# Mutating a minibinder against Thermotoga diaminopimelate epimerase

The target is diaminopimelate epimerase from Thermotoga, with this sequence: MCYSANGNTFLIVDNTQKRIPEEKKPDFVRENVGDLDGVIFVELVDGKYFMDYYNRDGSMAAFCGNGARAFSQYLIDRGWIKEKEFTFLSRAGEIKVIVDDSIWVRMPGVSEKKEMKVDGYEGYFVVVGVPHFVMEVKGIDELDVEKLGRDLRYKTGANVDFYEVLPDRLKVRTYERGVERETKACGTGVTSVFVVYRDKTGAKEVKIQVPGGTLFLKEENGEIFLRGDVKRCSEE

The starting design is an 83-residue minibinder: MKKVKEVLEEYEKSGKFSYSILYGPGPQDVSDKYYVLDLLEEKPEEFFENFRKKLEFYKKYVPRDYKYLKDLYEKLKEAFENR

Predicted starting complex, target first:
Amino acid sequence: MCYSANGNTFLIVDNTQKRIPEEKKPDFVRENVGDLDGVIFVELVDGKYFMDYYNRDGSMAAFCGNGARAFSQYLIDRGWIKEKEFTFLSRAGEIKVIVDDSIWVRMPGVSEKKEMKVDGYEGYFVVVGVPHFVMEVKGIDELDVEKLGRDLRYKTGANVDFYEVLPDRLKVRTYERGVERETKACGTGVTSVFVVYRDKTGAKEVKIQVPGGTLFLKEENGEIFLRGDVKRCSEE
Amino acid sequence: MKKVKEVLEEYEKSGKFSYSILYGPGPQDVSDKYYVLDLLEEKPEEFFENFRKKLEFYKKYVPRDYKYLKDLYEKLKEAFENR
């Protein structure tokens, strides 16, 4: 079945009966993925669901946040999970999900946060799994993220997240370390922005617009959760 | 730290390794290599303790890949000790 999460597309394959051997998975992916971004095999390990994610080229990946939401929606649609709160396994570890009208996936916690000034730009160095330099701006749509983001990325060693506060949402643009360009969305980036915004304003939930679409962040019981869209590919 | 970087790059080329394995769900795979190097430089004991906890998870839940990740641990620890 095909699922889309914020434009990321997955073929989800029920392998709970072990019909596809592990050694055959890369070839299965290459033969069946078509134009989709990847394949998620649904496995059972020690009575727990396991998200086994493969990129379209047949290589394994440890985690994909969009994939985690798609996987969760698949389990719900199959009627295999009915609880409002559950976990599943991945190569990156245990993934916690809460379900209300939407699917929320737990993000990494904040392990470091400090104010930082770089070349007269003021912001925050925040670690949410990986480091982010977070900076509030005005006129984010006119910002040269490629130029400024590259400079700040080298000087901080971090991913660089720019955000602008609007009446009903934040806009976020991210220059990703390692990719070395602006990307359409960064899950830990928007989480890092939320942490800065929450600490300034007391907000417990926020709508975030990124180039790749709309995401929502909330805090519940000291944990941060992210949601975005999820649908069957034919439901656009 | 050159030897450490070479070990990480070797395992990255295999297509069987993602840096997010070491630190849970989160960021783009490509960006994690430099953070791993930063942690090894600043907090090596904490890094290896967390890595050992990940090995326990793999032994229980991802036994297919446990030996591979354990080999990475041993090679990375050796490279770090000889930095």

All structures and binding effects described here are computed predictions, not measurements.

The starting binder meets the site in three regions. Its helix 4 and the following loop lay F57, Y58, Y61 and V62 against a surface formed by target V45, K48, F50, L89, R91 and G93, with nearby salt bridges to target E22 and R91. Binder K16, I21 and P25 rest on target M60, A62 and F63. Binder V30 and helix 3 reach target V130, P131, R177 and G178. Each candidate is made from the best design so far, the incumbent, and compared with it.

## 1. Q28E

Q28E leaves predicted binding about the same. In the incumbent, this binder loop residue has no steady contact with the target. The glutamate packs on target N66, and binder P27 gains a contact with target M107, but the added charge finds no salt-bridge partner. The starting design remains the incumbent.

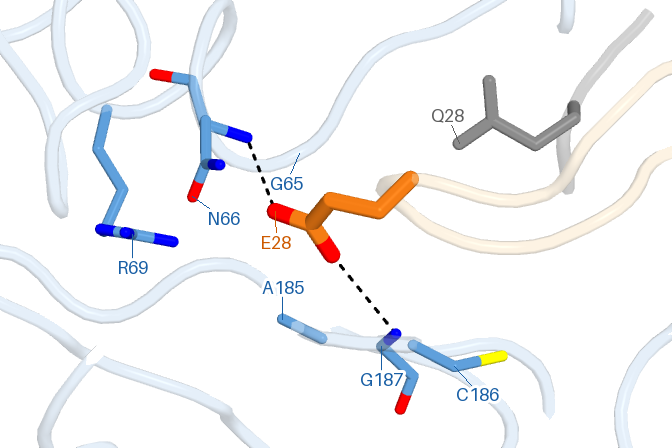
Q28E near target G65, N66 and R69, with the old binder laid onto the new pose; in the close-ups, old side chains are gray, new ones orange and target residues blue. Dashes in these pictures mark polar contacts in a single prediction; only those that persist from model to model count as bonds in the text.

## 2. I21N, F57K and D65E

With I21N, F57K and D65E, predicted binding is much weaker. The candidate cannot be placed reliably on the target, so only the old contacts are informative. Binder I21 packs on target A62, F57 on target L89 and G93, and D65 pairs with target R91. Replacing hydrophobic side chains with polar or charged ones plausibly costs more than lengthening an acid, but the effects cannot be separated. The mutations are dropped.

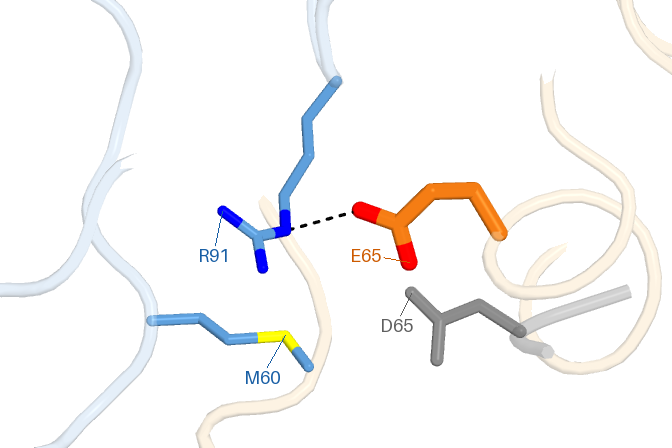
D65E with target M60 and R91.

## 3. Y34F

Y34F is predicted to bind about as well as the incumbent. The helix 3 tyrosine makes a backbone hydrogen bond with target R177, whereas the phenylalanine packs on that residue. The tyrosine hydroxyl therefore appears dispensable. The incumbent stays.

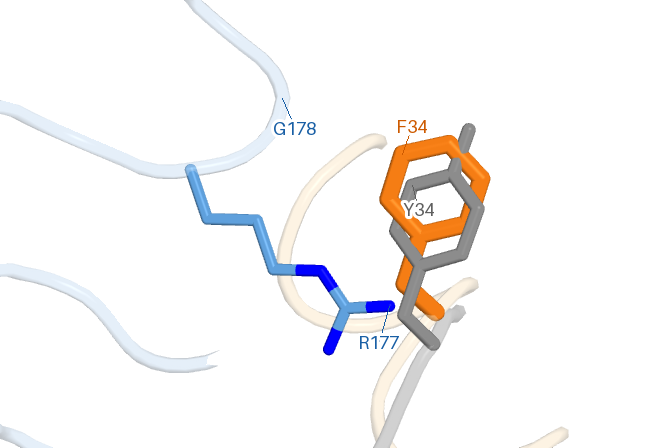
Y34F beside target R177 and G178.

## 4. V30N, Y61I and V62N

Computed binding goes down with V30N, Y61I and V62N, and no dependable pose emerges. In the incumbent, binder V30 lies on target G178, Y61 spans target V45, K48 and L89, and V62 packs on target F50. Asparagine is a poor replacement for valine in nonpolar packing, and isoleucine lacks the reach of a tyrosine ring. Any of these changes could be responsible, and none is kept.

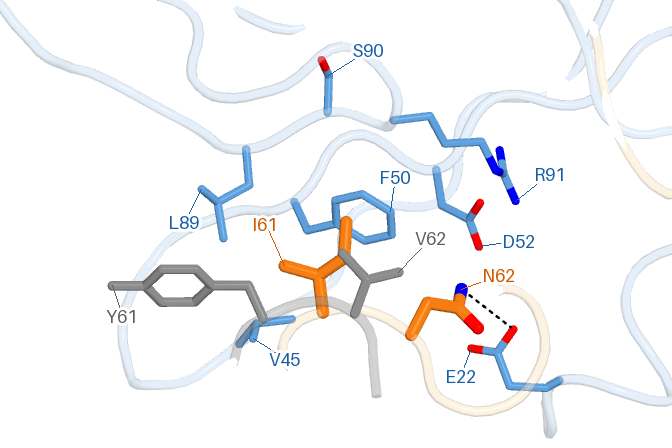
Y61I and V62N near target V45, F50, L89 and R91.

## 5. P25Y and S31A

The pair P25Y and S31A has little effect on predicted affinity. Binder P25 packs on target F63, while the larger tyrosine lies on target M107 and P108 instead, apparently trading one nonpolar contact for another. Binder S31 only grazes target R177 and G178 in this pose, so little is lost when alanine makes no steady contact. The incumbent is unchanged.

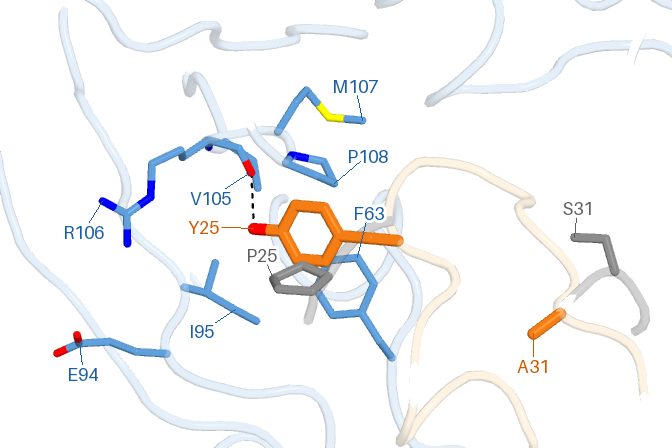
P25Y and S31A, with target F63, M107 and P108 among the residues drawn.

## 6. P25G

Predicted binding also holds steady with P25G. Glycine gives up the proline ring and most of its contact with target F63. Together with the previous candidate, this suggests that the starting pose depends little on a proline at this loop position. The mutation is not carried forward.

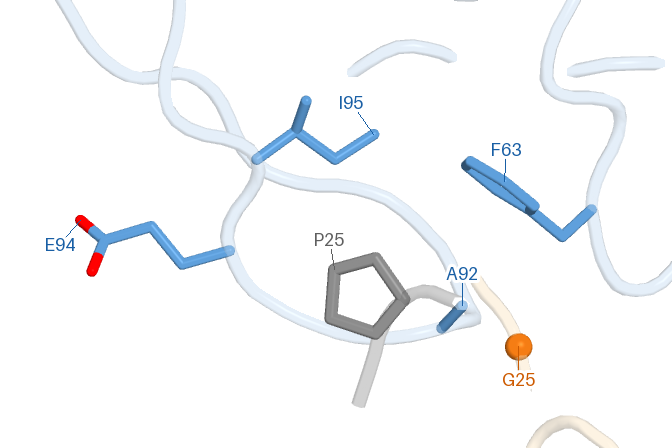
P25G near target F63, A92, E94 and I95.

## 7. P25K, Y34F and Y35L

Combining P25K, Y34F and Y35L is expected to reduce affinity. The binding mode is too uncertain to assign new contacts. Since Y34F alone is neutral, suspicion falls on the other mutations or on the combination. Lysine puts a charge where binder P25 meets target F63, and leucine removes the ring with which binder Y35 covers target V130 and P131. The starting design is retained.

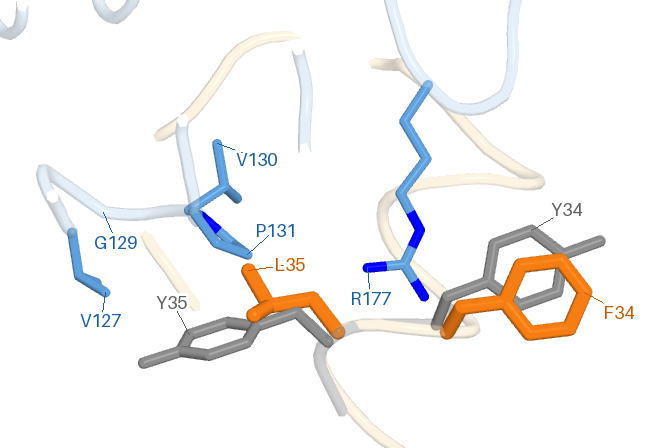
Y35L and Y34F near target V130, P131 and R177, with the candidate laid onto the earlier design's pose.

## 8. R64Q

R64Q is expected to enhance affinity. Binder R64, in the loop after helix 4, forms a salt bridge with target E22 but also sits close to the like charge of target R91. Neutral glutamine still packs on target E22, with neither the salt bridge nor the repulsion. The likely explanation is that the repulsion costs more than the ion pair returns. This candidate becomes the incumbent.

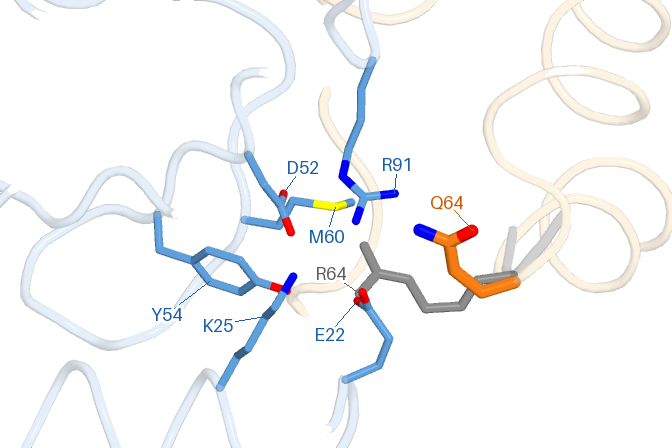
R64Q with target E22, K25 and R91.

## 9. D32N and F57Y

Computed binding goes up with D32N and F57Y. The tyrosine at binder position 57 preserves the packing on target L89 and G93 and adds hydrogen bonding to the backbone of target S90 and G93. A hydroxyl suits a nonpolar patch edged by accessible backbone groups. In the binder loop, D32 has no steady contact, and N32 just brushes target V130.

Elsewhere, binder Q28 gains a backbone hydrogen bond with target E176 and binder V30 packs on target V179, while binder G15 loses its backbone bond to target M60. The tyrosine offers the more direct explanation, but neither mutation is tested alone. Both are carried forward.

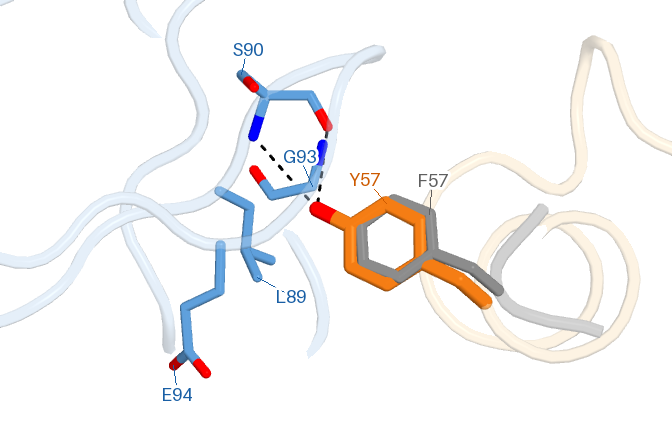
F57Y with target L89, S90, G93 and E94.

## 10. Q28E

On the current incumbent, Q28E is predicted to bind better. Binder Q28 now has a backbone hydrogen bond with target E176 and packs on target V179. The glutamate leaves these partners and lies lightly against target F63 and G65, so its own contacts do not explain the gain.

The neighbouring residues also rearrange. Binder Y23 gains packing on target V130, and binder P25 moves from target P108 to A92 and G93. Binder P27 loses target E176, and binder V30 loses target G178. The benefit may come from this reseating of the loop. The same mutation is neutral in candidate 1, so its value appears to depend on the rest of the binder. It joins the incumbent.

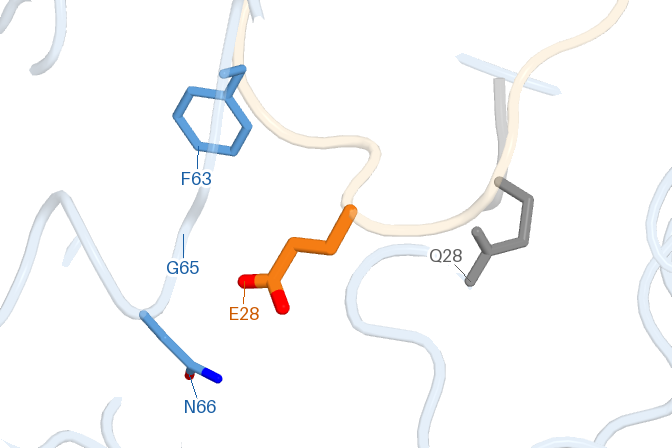
Q28E near target F63, G65 and N66, with the old binder laid onto the new pose.

## 11. P27I, Y34D and D38E

Predicted binding is stronger with P27I, Y34D and D38E. Binder P27 packs on target G129, V130 and T188; isoleucine keeps G129 and V130 and exchanges T188 for P108, a nonpolar setting suited to a branched aliphatic side chain. Binder position 34 makes only marginal contact with target R177 before and after, although aspartate brings a complementary charge. Binder E38 preserves the salt bridge that D38 makes with that arginine.

Binder N32 also settles in. It leaves target G178, packs on target V130, hydrogen-bonds to target N159 and pairs backbone to backbone with target R177. No single mutation can be credited, and all three enter the incumbent.

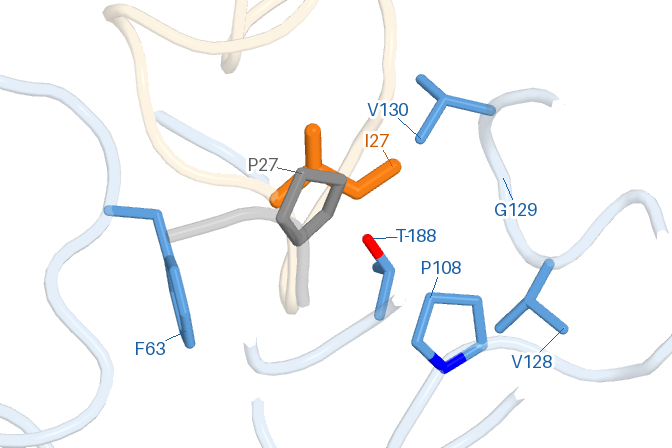
P27I with target P108, G129, V130 and T188.

## 12. G24H and I27W

Computed binding drops sharply with G24H and I27W. Binder position 24 hardly contacts target A92 as either glycine or histidine. The tryptophan leaves the isoleucine's site on target P108, G129 and V130 for target F63, G65, V105, R106 and M107, and forms a backbone hydrogen bond with G65. Binder P25 shifts from target F63, A92 and G93 to V130, and binder Y35 gains a hydrogen bond to target N159.

The bulky ring may force the loop out of a better arrangement, though losing the glycine's backbone flexibility could also matter. Despite the tryptophan's broad contact, the incumbent stays.

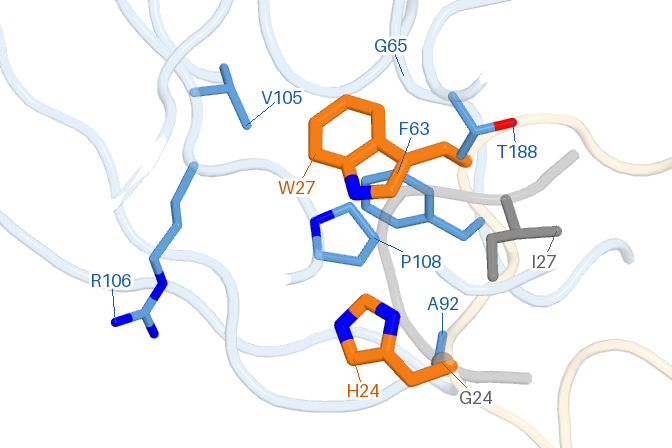
I27W and G24H near target F63, G65, A92 and P108.

## 13. S18G, Y57E and D65T

The candidate carrying S18G, Y57E and D65T is predicted to bind far worse, and its position on the target is unresolved. Binder S18 has only a slight contact with target A62 to lose. Y57E replaces the ring on target L89 and G93 with a charge, and D65T removes the acid paired with target R91. Both this candidate and candidate 2 change positions 57 and 65 together, so neither isolates the cause. The mutations are discarded.

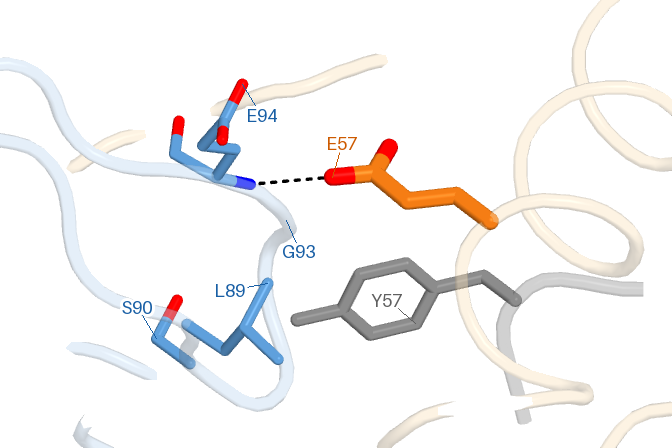
Y57E with target L89, S90, G93 and E94.

## 14. Y23K

Y23K alone is expected to reduce affinity greatly. Binder Y23, in helix 2, packs on target V130. Lysine makes no steady contact, and the binder adopts a different pose. A flexible, charged side chain is a poor partner for valine, and the ring probably helps hold the binder in place. Tyrosine is retained.

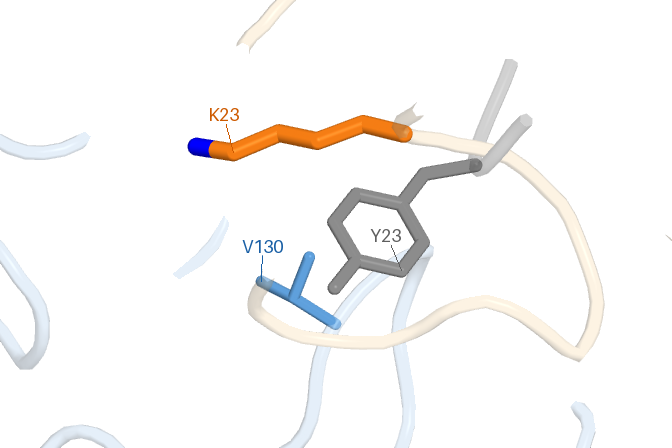
Y23K with target V130.

## 15. S31A

With S31A, predicted binding is weaker. Binder S31 now hydrogen-bonds to target E176, which the alanine side chain cannot do. Binder I27 and N32 also lose their packing on target V130, and binder D29 leaves target A61. New contacts of binder E28 with target F63 and binder V30 with target E176 evidently do not compensate.

Candidate 5 tolerates S31A alongside P25Y, but the serine in that earlier incumbent lacks this bond. The hydroxyl seems to matter once the loop presents it to a partner. The serine stays.

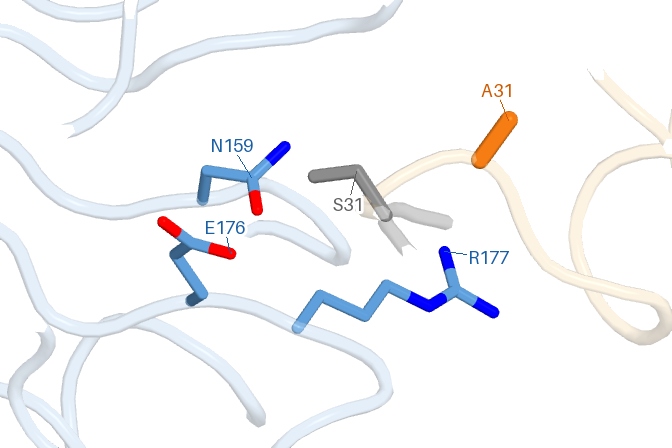
S31A near target N159, E176 and R177.

## 16. Y61S

Y61S is predicted to bind worse. Binder Y61 spreads across target V45, D46, K48 and L89, whereas the small serine reaches only L89, and the pose shifts. Binder G15 and K16 gain contacts with target R30, P26 and M60, but binder P25, E28 and D29 lose theirs with target G93, G65 and A61. The ring probably helps orient the whole binder, which is also consistent with candidate 4, where isoleucine replaces it. The incumbent is retained.

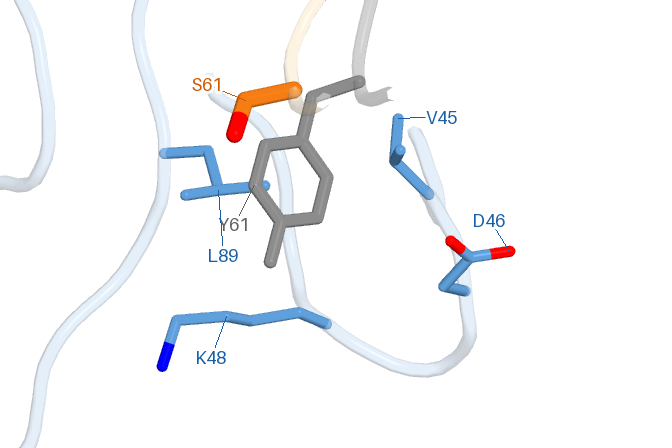
Y61S with target V45, D46, K48 and L89.

## The resulting design

The best design overall is candidate 11, which carries P27I, Q28E, D32N, Y34D, D38E, F57Y and R64Q. It is predicted to bind far better than the starting design, and its interface is modelled with confidence.

Its sequence is: MKKVKEVLEEYEKSGKFSYSILYGPGIEDVSNKDYVLELLEEKPEEFFENFRKKLEYYKKYVPQDYKYLKDLYEKLKEAFENR

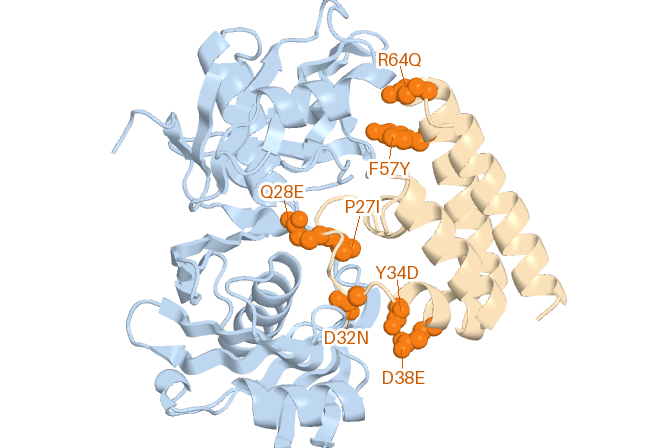
The whole final complex, with the target in pale blue, the binder in pale orange and the side chains that differ from the start as orange spheres.

## What the target wants from a binder

The predictions favor aromatic side chains on helix 4. Binder Y61 covers the surface from target V45 to L89, and Y57 combines packing with hydrogen bonds to the target backbone, although its contribution is not isolated. Binder V62 adds nonpolar contact with target F50, while K54 and Y58 bond to the backbone of target A92 and R91.

Around target V130, the predictions favor a ring at binder position 23. The best design also places a medium-sized aliphatic residue at 27 and a tyrosine at 35. Small polar side chains secure the loop between them, with binder S31 bonding to target E176 and N32 to target N159 and R177. Glutamate at 28, which reaches the backbone of target G65 in the best design, is favored only in the later background.

At the charged edges, the best design pairs binder E38 with target R177, D65 with target R91 and K60 with target D46. A neutral glutamine is favored over arginine at binder position 64, close to target R91.

The predictions disfavor lysine at binder position 23, a small side chain at 61 and loss of the hydroxyl at 31 once it has a partner. With less certainty, because other mutations accompany them, they also argue against a charge at 57 and a bulky ring at 27.